# Designing a minibinder against a helical face of nephrocystin-3-like

The binder covers a mostly helical surface of the nephrocystin-3-like protein from Ptychodera flava, where nonpolar side chains lie among acidic and basic ones. The target sequence shown may be a single domain of that protein.

Target: MACMLCCFDQKTEDNVGSAAAEQVPAASSQRQISGNKLVQVKAESERLMLDKNYYDAIAKLEERLKLEREIHGKSTQHEDIAVTLGHLGEMYFRLENYGKAQLFLIESLDMWKRLHPDYTEYVDERLASMLTILGNVWEKQKDFEKAVKYHEEALKMKKAIEAGVATNDGRAPYLSTPGPAGSSS

Starting minibinder: MKTLSEVIDEAIEIAKGDKDEAKEFLKEQAEKDPELKQIFNRAAELFDNDDDDDALLWLRSFLR

Folding the sequences together gives this model.
Amino acid sequence: MACMLCCFDQKTEDNVGSAAAEQVPAASSQRQISGNKLVQVKAESERLMLDKNYYDAIAKLEERLKLEREIHGKSTQHEDIAVTLGHLGEMYFRLENYGKAQLFLIESLDMWKRLHPDYTEYVDERLASMLTILGNVWEKQKDFEKAVKYHEEALKMKKAIEAGVATNDGRAPYLSTPGPAGSSS
Amino acid sequence: MKTLSEVIDEAIEIAKGDKDEAKEFLKEQAEKDPELKQIFNRAAELFDNDDDDDALLWLRSFLR
């Protein structure tokens, strides 16, 4: 008679059952919830940057970065993470915190280089914008040699993007490419 | 001595009328400011090569 009541007491472990039910969503379900949250956080971070709410943008970008690292893996190199780091650097640049701006921009650049071993041949509008901001950080720190270096890299990349678009859409005649008289040095 | 922003704004305004005048203005400013010389000479070079849109993009990138 006493043994039947011990079996029912296993159901009274509500703390374990409740916690297990709430804590047992499949790993794919938790990733889906994190992915859906990232979409919202990403959109809000972009709105805050556009509104020039730099402090609030930084807070939201840090949340965005955390979610991206959870989704892709904390040690994983990923273009989305590199982009978010670049935005953090830009926000600190706008706040005139050039030390933190440099830290985030260099981390972003290092990630782009690891993702693309042919970095000098790689083109991306977001990378070109980040290189411009990094050049501006060096200009504000009066390192004009580094400022020129990164602005040159950004300009070269922007020109390659424009040339690639024109070439890919079919070749248009160039009215501005006839041999200019200025070539006589 | 003019600031970087002042030189850029003036050069862009001059270039609306005459890119050769903007180029000469930038070269003059480069002689006056050795720290900023590379920035101004690069813009002047872009104007000289008829890369006016690139010259303006280069100059504006330093304005934020």

All structures here are computed, and every change in binding is a prediction model's judgment of the interface rather than a measurement. Each candidate is compared with the baseline, the best design so far. Substitutions are always in the binder, and residues numbered above 64 belong to the target.

## Helix 4 and its neighbors

The first candidate, Asp54 to Glu with Phe62 to Leu, underperforms badly in silico. In the baseline, both positions lie on helix 4, where Asp54 forms a salt bridge with the target's Lys159 and Phe62 rests against His151. Glutamate keeps the charge but lengthens the side chain, while leucine gives up the ring. No reliable pose emerges to show which change matters.

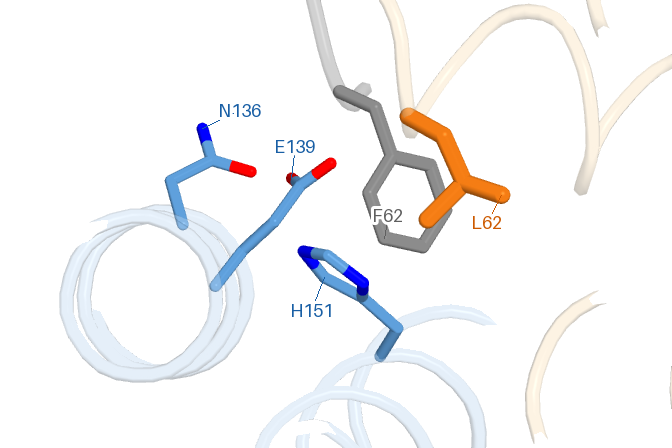
Phe62 to Leu near Asn136, Glu139 and His151, with the old side chain gray, the new one orange and target residues blue. In every panel, a dashed line is a polar contact in that particular model; the text follows the consensus of the predictions, so the two can differ.

Arg42 to Ser with Leu57 to Glu also underperforms by a wide margin. Arg42, on helix 3, pairs with Glu152, and Leu57 lies against Leu155 and Lys158. The candidate cannot be placed confidently, plausibly because serine cannot form the salt bridge and glutamate brings charge to a nonpolar contact.

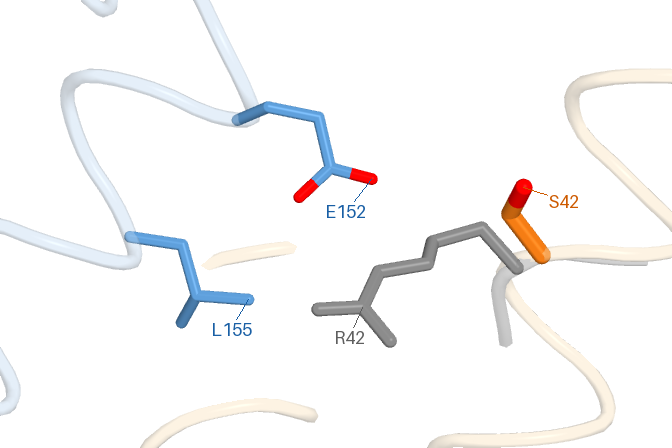
Arg42 to Ser, overlaid on the baseline pose beside Glu152 and Leu155.

Pairing Leu4 to Phe with Phe62 to Leu gives another steep computed decline. Leu4 reaches Glu139 from helix 1, and the new arrangement is uncertain. Two poor candidates now share Leu62, suggesting that His151 favors an aromatic neighbor, although neither isolates that substitution.

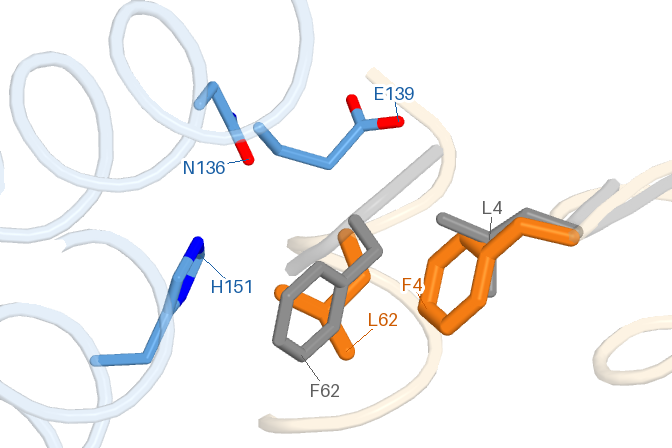
Leu4 to Phe and Phe62 to Leu, overlaid on the baseline pose near Asn136, Glu139 and His151.

With Ile39 to Gln and Ser61 to Thr, the design falls far below the baseline in silico. Ile39 grazes Phe144 and Val148, while Ser61 hydrogen-bonds to His151 and, through the backbone, to Asn136. There is no dependable pose, but glutamine may be too polar for its surroundings, or threonine too bulky.

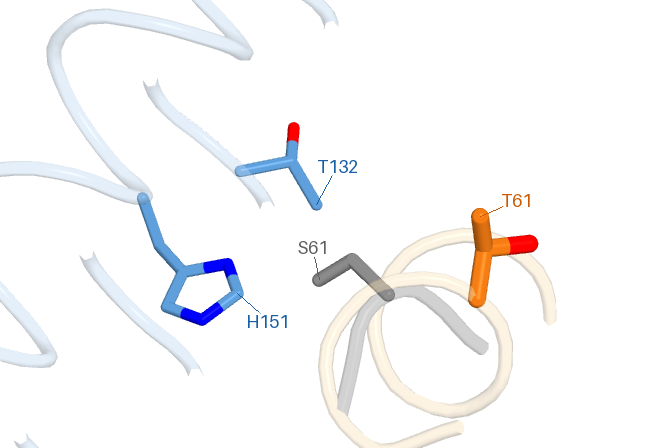
Ser61 to Thr, overlaid on the baseline pose beside Thr132 and His151.

Arg42 to His and Trp58 to Asn together underperform severely. Trp58 spreads across Val148, His151 and Glu152, a surface that a small amide could hardly cover. Histidine, shorter than arginine and mostly neutral, is unlikely to preserve the Glu152 salt bridge. The modelled placement is again unreliable.

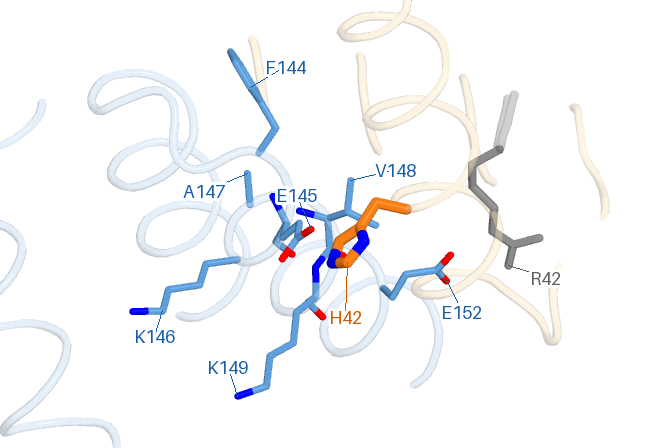
Arg42 to His, overlaid on the baseline pose near Phe144, Val148 and Glu152.

## The ends of helix 3 and the Lys159 edge

Glu35 to Asp with Leu46 to Val greatly underperforms. Glu35, in the loop before helix 3, leans on Phe144, and Leu46 just brushes Leu155. Both side chains become shorter and may lose their reach, though no trustworthy pose confirms this.

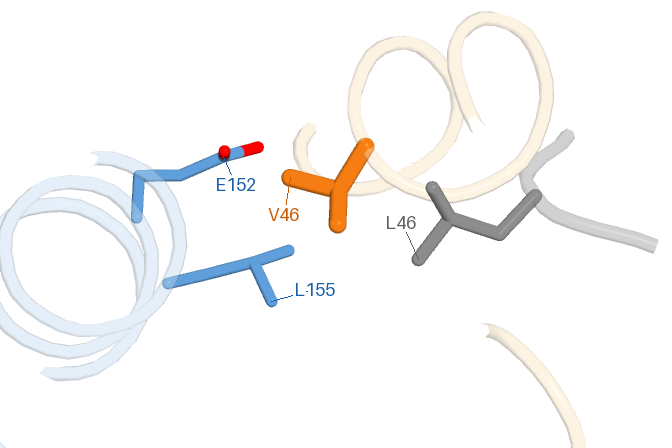
Leu46 to Val, overlaid on the baseline pose beside Glu152 and Leu155.

A large predicted loss also follows Glu35 to Ser with Asp54 to Gln, and the binding mode is unresolved. Serine offers Phe144 little surface, and neutral glutamine cannot form a salt bridge with Lys159. Because the candidate carrying Glu54 also fared poorly, geometry may matter here as well as charge.

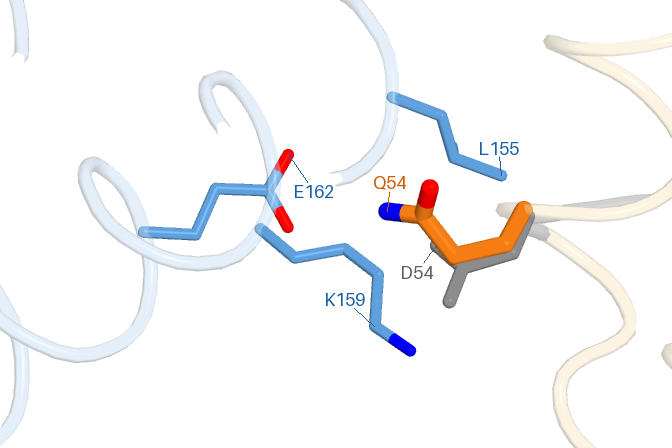
Asp54 to Gln, overlaid on the baseline pose near Leu155, Lys159 and Glu162.

## The aromatic center and the C-terminus

Trp58 to Tyr with Phe62 to Trp underperforms in silico. Both residues flanking His151 remain aromatic, so a ring alone is apparently not enough. Without a confident pose, the effects of their altered size and polarity cannot be separated.

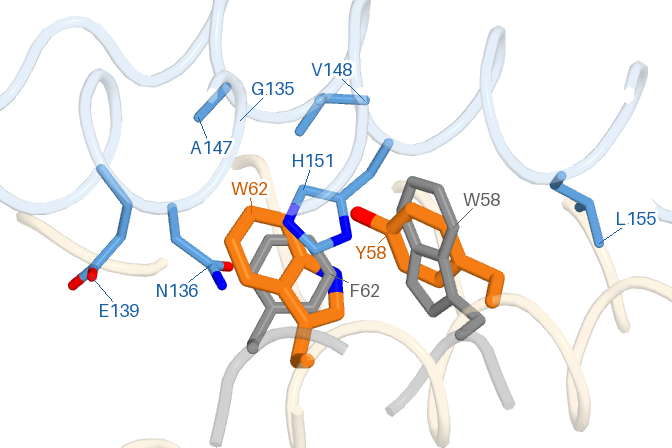
Trp58 to Tyr and Phe62 to Trp near Glu139, Val148, His151 and Leu155.

Trp58 to Phe with Arg64 to Gln outperforms the baseline, and both are carried forward. The smaller ring still covers Val148, His151 and Glu152. At the C-terminus, Arg64 lay against Phe93 with its charge close to Lys140, whereas Gln64 touches Thr132 and makes backbone hydrogen bonds with Arg94 and Asn136. Helix 3 also engages more closely, with Gln38 on Glu145, Ile39 on Phe144 and Arg42 on Val148, although Leu57 leaves Lys158. Reduced repulsion and a better ring fit may both contribute.

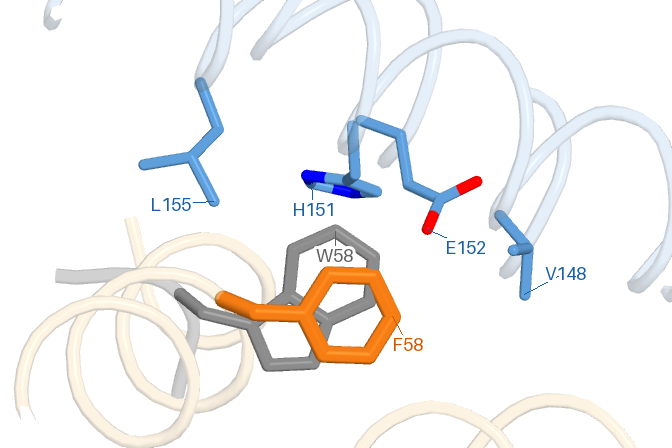
Trp58 to Phe among Val148, His151, Glu152 and Leu155.

Against this new baseline, Leu4 to Ile with Gln64 to Asn underperforms heavily. The first alters the branching beside Glu139, and the second shortens the residue that meets Thr132, Arg94 and Asn136. The pose becomes uncertain, leaving so large a loss from such conservative changes unexplained.

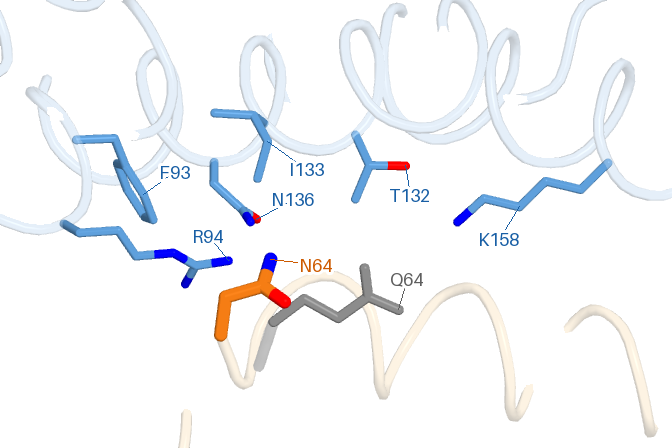
Gln64 to Asn near Arg94, Thr132 and Asn136.

The candidate with Leu4 to Phe and Phe58 to Tyr underperforms too. Phe4 keeps the Glu139 contact, but Tyr58 retains only His151, losing Val148 and Glu152, and Ser61 no longer packs against His151. As with the earlier tyrosine at this position, the hydroxyl may disturb the ring's seating.

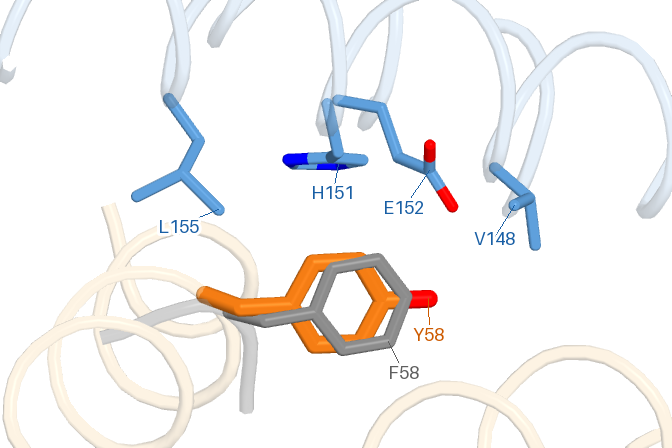
Phe58 to Tyr among Val148, His151, Glu152 and Leu155.

## Around the Phe144 and Leu155 patches

Gln38 to Asn with Asp54 to Tyr underperforms in silico. Asn38 only skims Glu145, which glutamine contacted firmly. Tyr54 stays on Leu155 and trades the Lys159 salt bridge for a hydrogen bond to Glu152. Phe62 gains Val148, but Leu4 leaves Glu139, and His151 loses both its Phe58 contact and its Ser61 hydrogen bond. The new contacts apparently do not compensate.

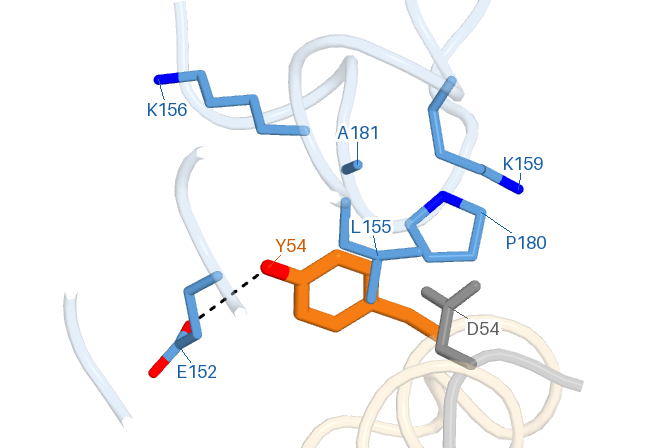
Asp54 to Tyr near Glu152, Leu155 and Lys159.

Leu4 to Asn combined with Ser61 to Met drops far below the baseline, with no credible pose. Asparagine removes nonpolar surface beside Glu139. Methionine, like threonine before it, adds bulk where the binder backbone approaches Asn136, and may hold the helix away.

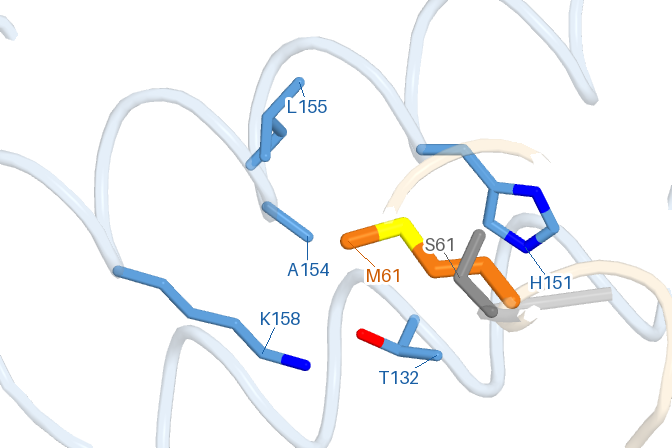
Ser61 to Met near Thr132, His151 and Leu155.

Glu35 to Tyr with Ile39 to Val underperforms sharply. Tyr35 loses the negative charge and makes only glancing contact with Phe144, while Val39 keeps isoleucine's partners, Phe144 and Val148. These modest contact changes do not account for the size of the decline.

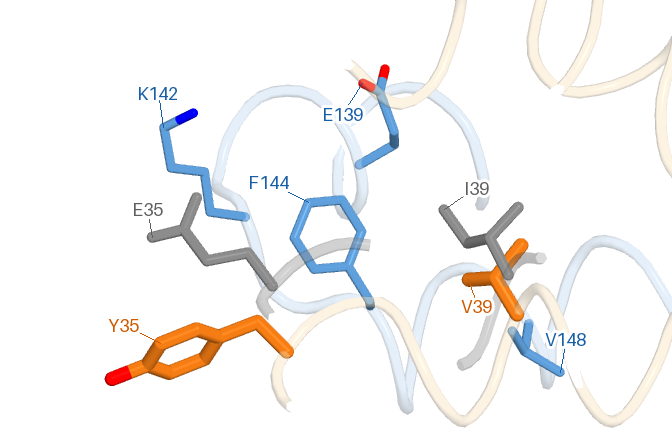
Glu35 to Tyr and Ile39 to Val near Lys142, Phe144 and Val148.

Gln38 to Ala with Phe62 to Trp also underperforms. Alanine scarcely reaches Glu145. Trp62 adds Ala147 and Val148 to phenylalanine's contacts with Glu139 and His151, but Gln64 loses its backbone hydrogen bond to Arg94. A larger ring can touch more of the target without improving the design as a whole.

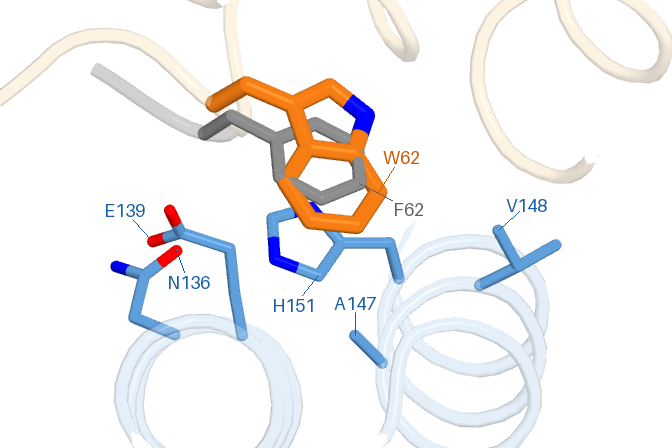
Phe62 to Trp near Glu139, Ala147, Val148 and His151.

For Leu4 to His with Leu36 to Ile, the computed loss is large and the pose unreliable. Histidine puts a polar ring beside Glu139. On helix 3, isoleucine branches closer to the backbone than leucine, which could spoil either the helix or its fit against Phe144.

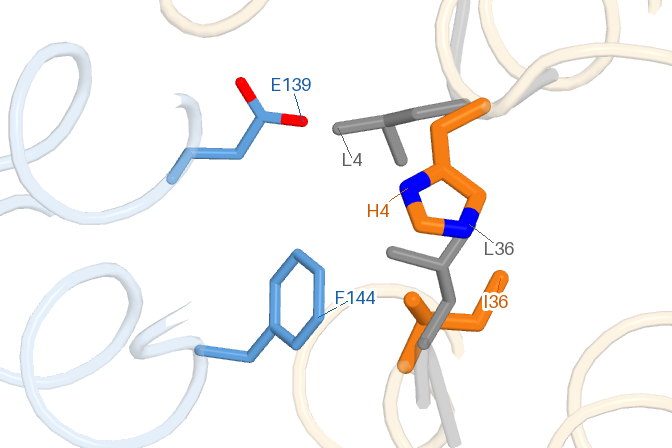
Leu4 to His and Leu36 to Ile beside Glu139 and Phe144.

Asp53 to Glu with Ser61 to Gly outperforms the baseline in silico, and both are kept. Position 53 previously had no steady contact and now brings its charge near Glu162, which does not explain a gain. Gly61 gives up serine's interactions with His151 but keeps the backbone hydrogen bond to Asn136, and Leu46 settles onto Leu155. Given the threonine and methionine results, a smaller residue at 61 plausibly permits a closer fit.

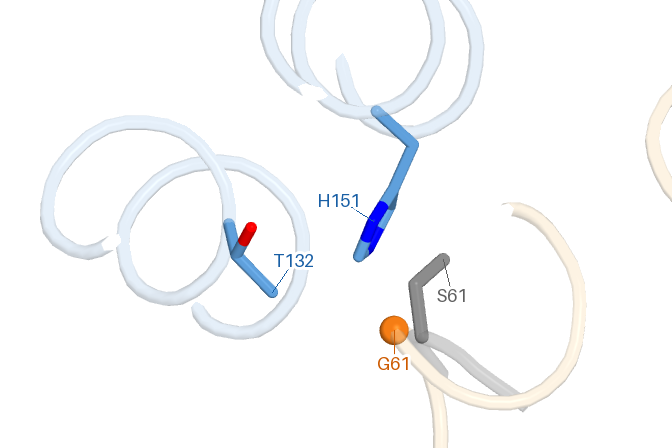
Ser61 to Gly beside Thr132 and His151.

Gln38 to Leu with Leu57 to Ile outperforms that baseline in turn, and both are retained. Leu38 extends glutamine's Glu145 contact to Phe144 and Val148, while Ile57 stays on Leu155. Added nonpolar coverage is the likelier cause, consistent with the poorer candidates carrying Asn38 or Ala38, though it is not tested alone.

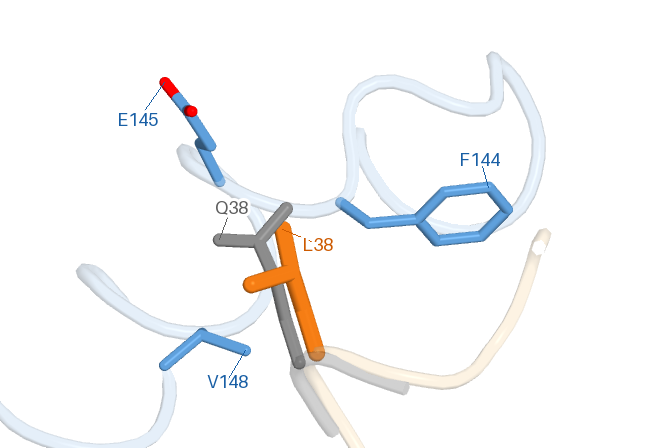
Gln38 to Leu among Phe144, Glu145 and Val148.

## What this surface favors

That design is the best overall, and it far outperforms the start in silico with a confidently predicted interface. It carries Leu38, Glu53, Ile57, Phe58, Gly61 and Gln64.

Final minibinder: MKTLSEVIDEAIEIAKGDKDEAKEFLKEQAEKDPELKLIFNRAAELFDNDDDEDALIFLRGFLQ

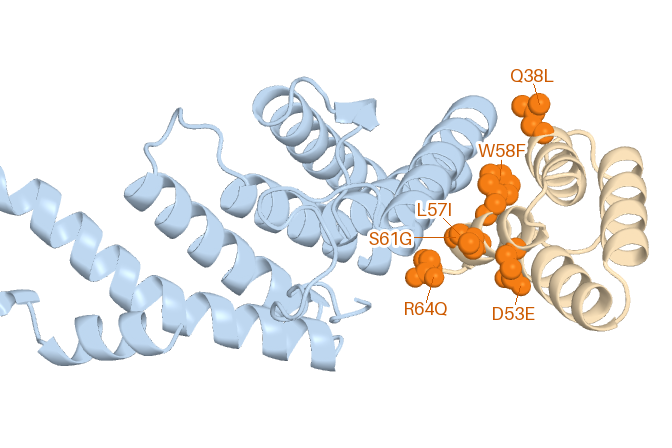
The final complex, with the target pale blue, the binder pale orange and side chains that differ from the start as orange spheres.

Because substitutions come in pairs, preferences at single positions remain inferences. The predictions favor nonpolar coverage along the target helix running from Phe144 to Leu155. The binder's Leu36, Leu38 and Ile39 surround Phe144, phenylalanines at 58 and 62 flank His151, and Leu46 and Ile57 cover Leu155.

Complementary charges border that strip, with binder Arg42 facing Glu152, Asp51 and Asp54 facing Lys159, and Glu35 facing Lys142. Near Asn136, the predictions favor glycine at 61 and neutral glutamine at 64, both making backbone hydrogen bonds, with leucine at 4 against nearby Glu139.

They disfavor bulk at 61, tyrosine or asparagine at 58, leucine or tryptophan at 62, charge at 57 and short side chains at 38. Replacements for Leu4, Glu35, Arg42 and Asp54 appear only in underperforming candidates, so those residues are best kept.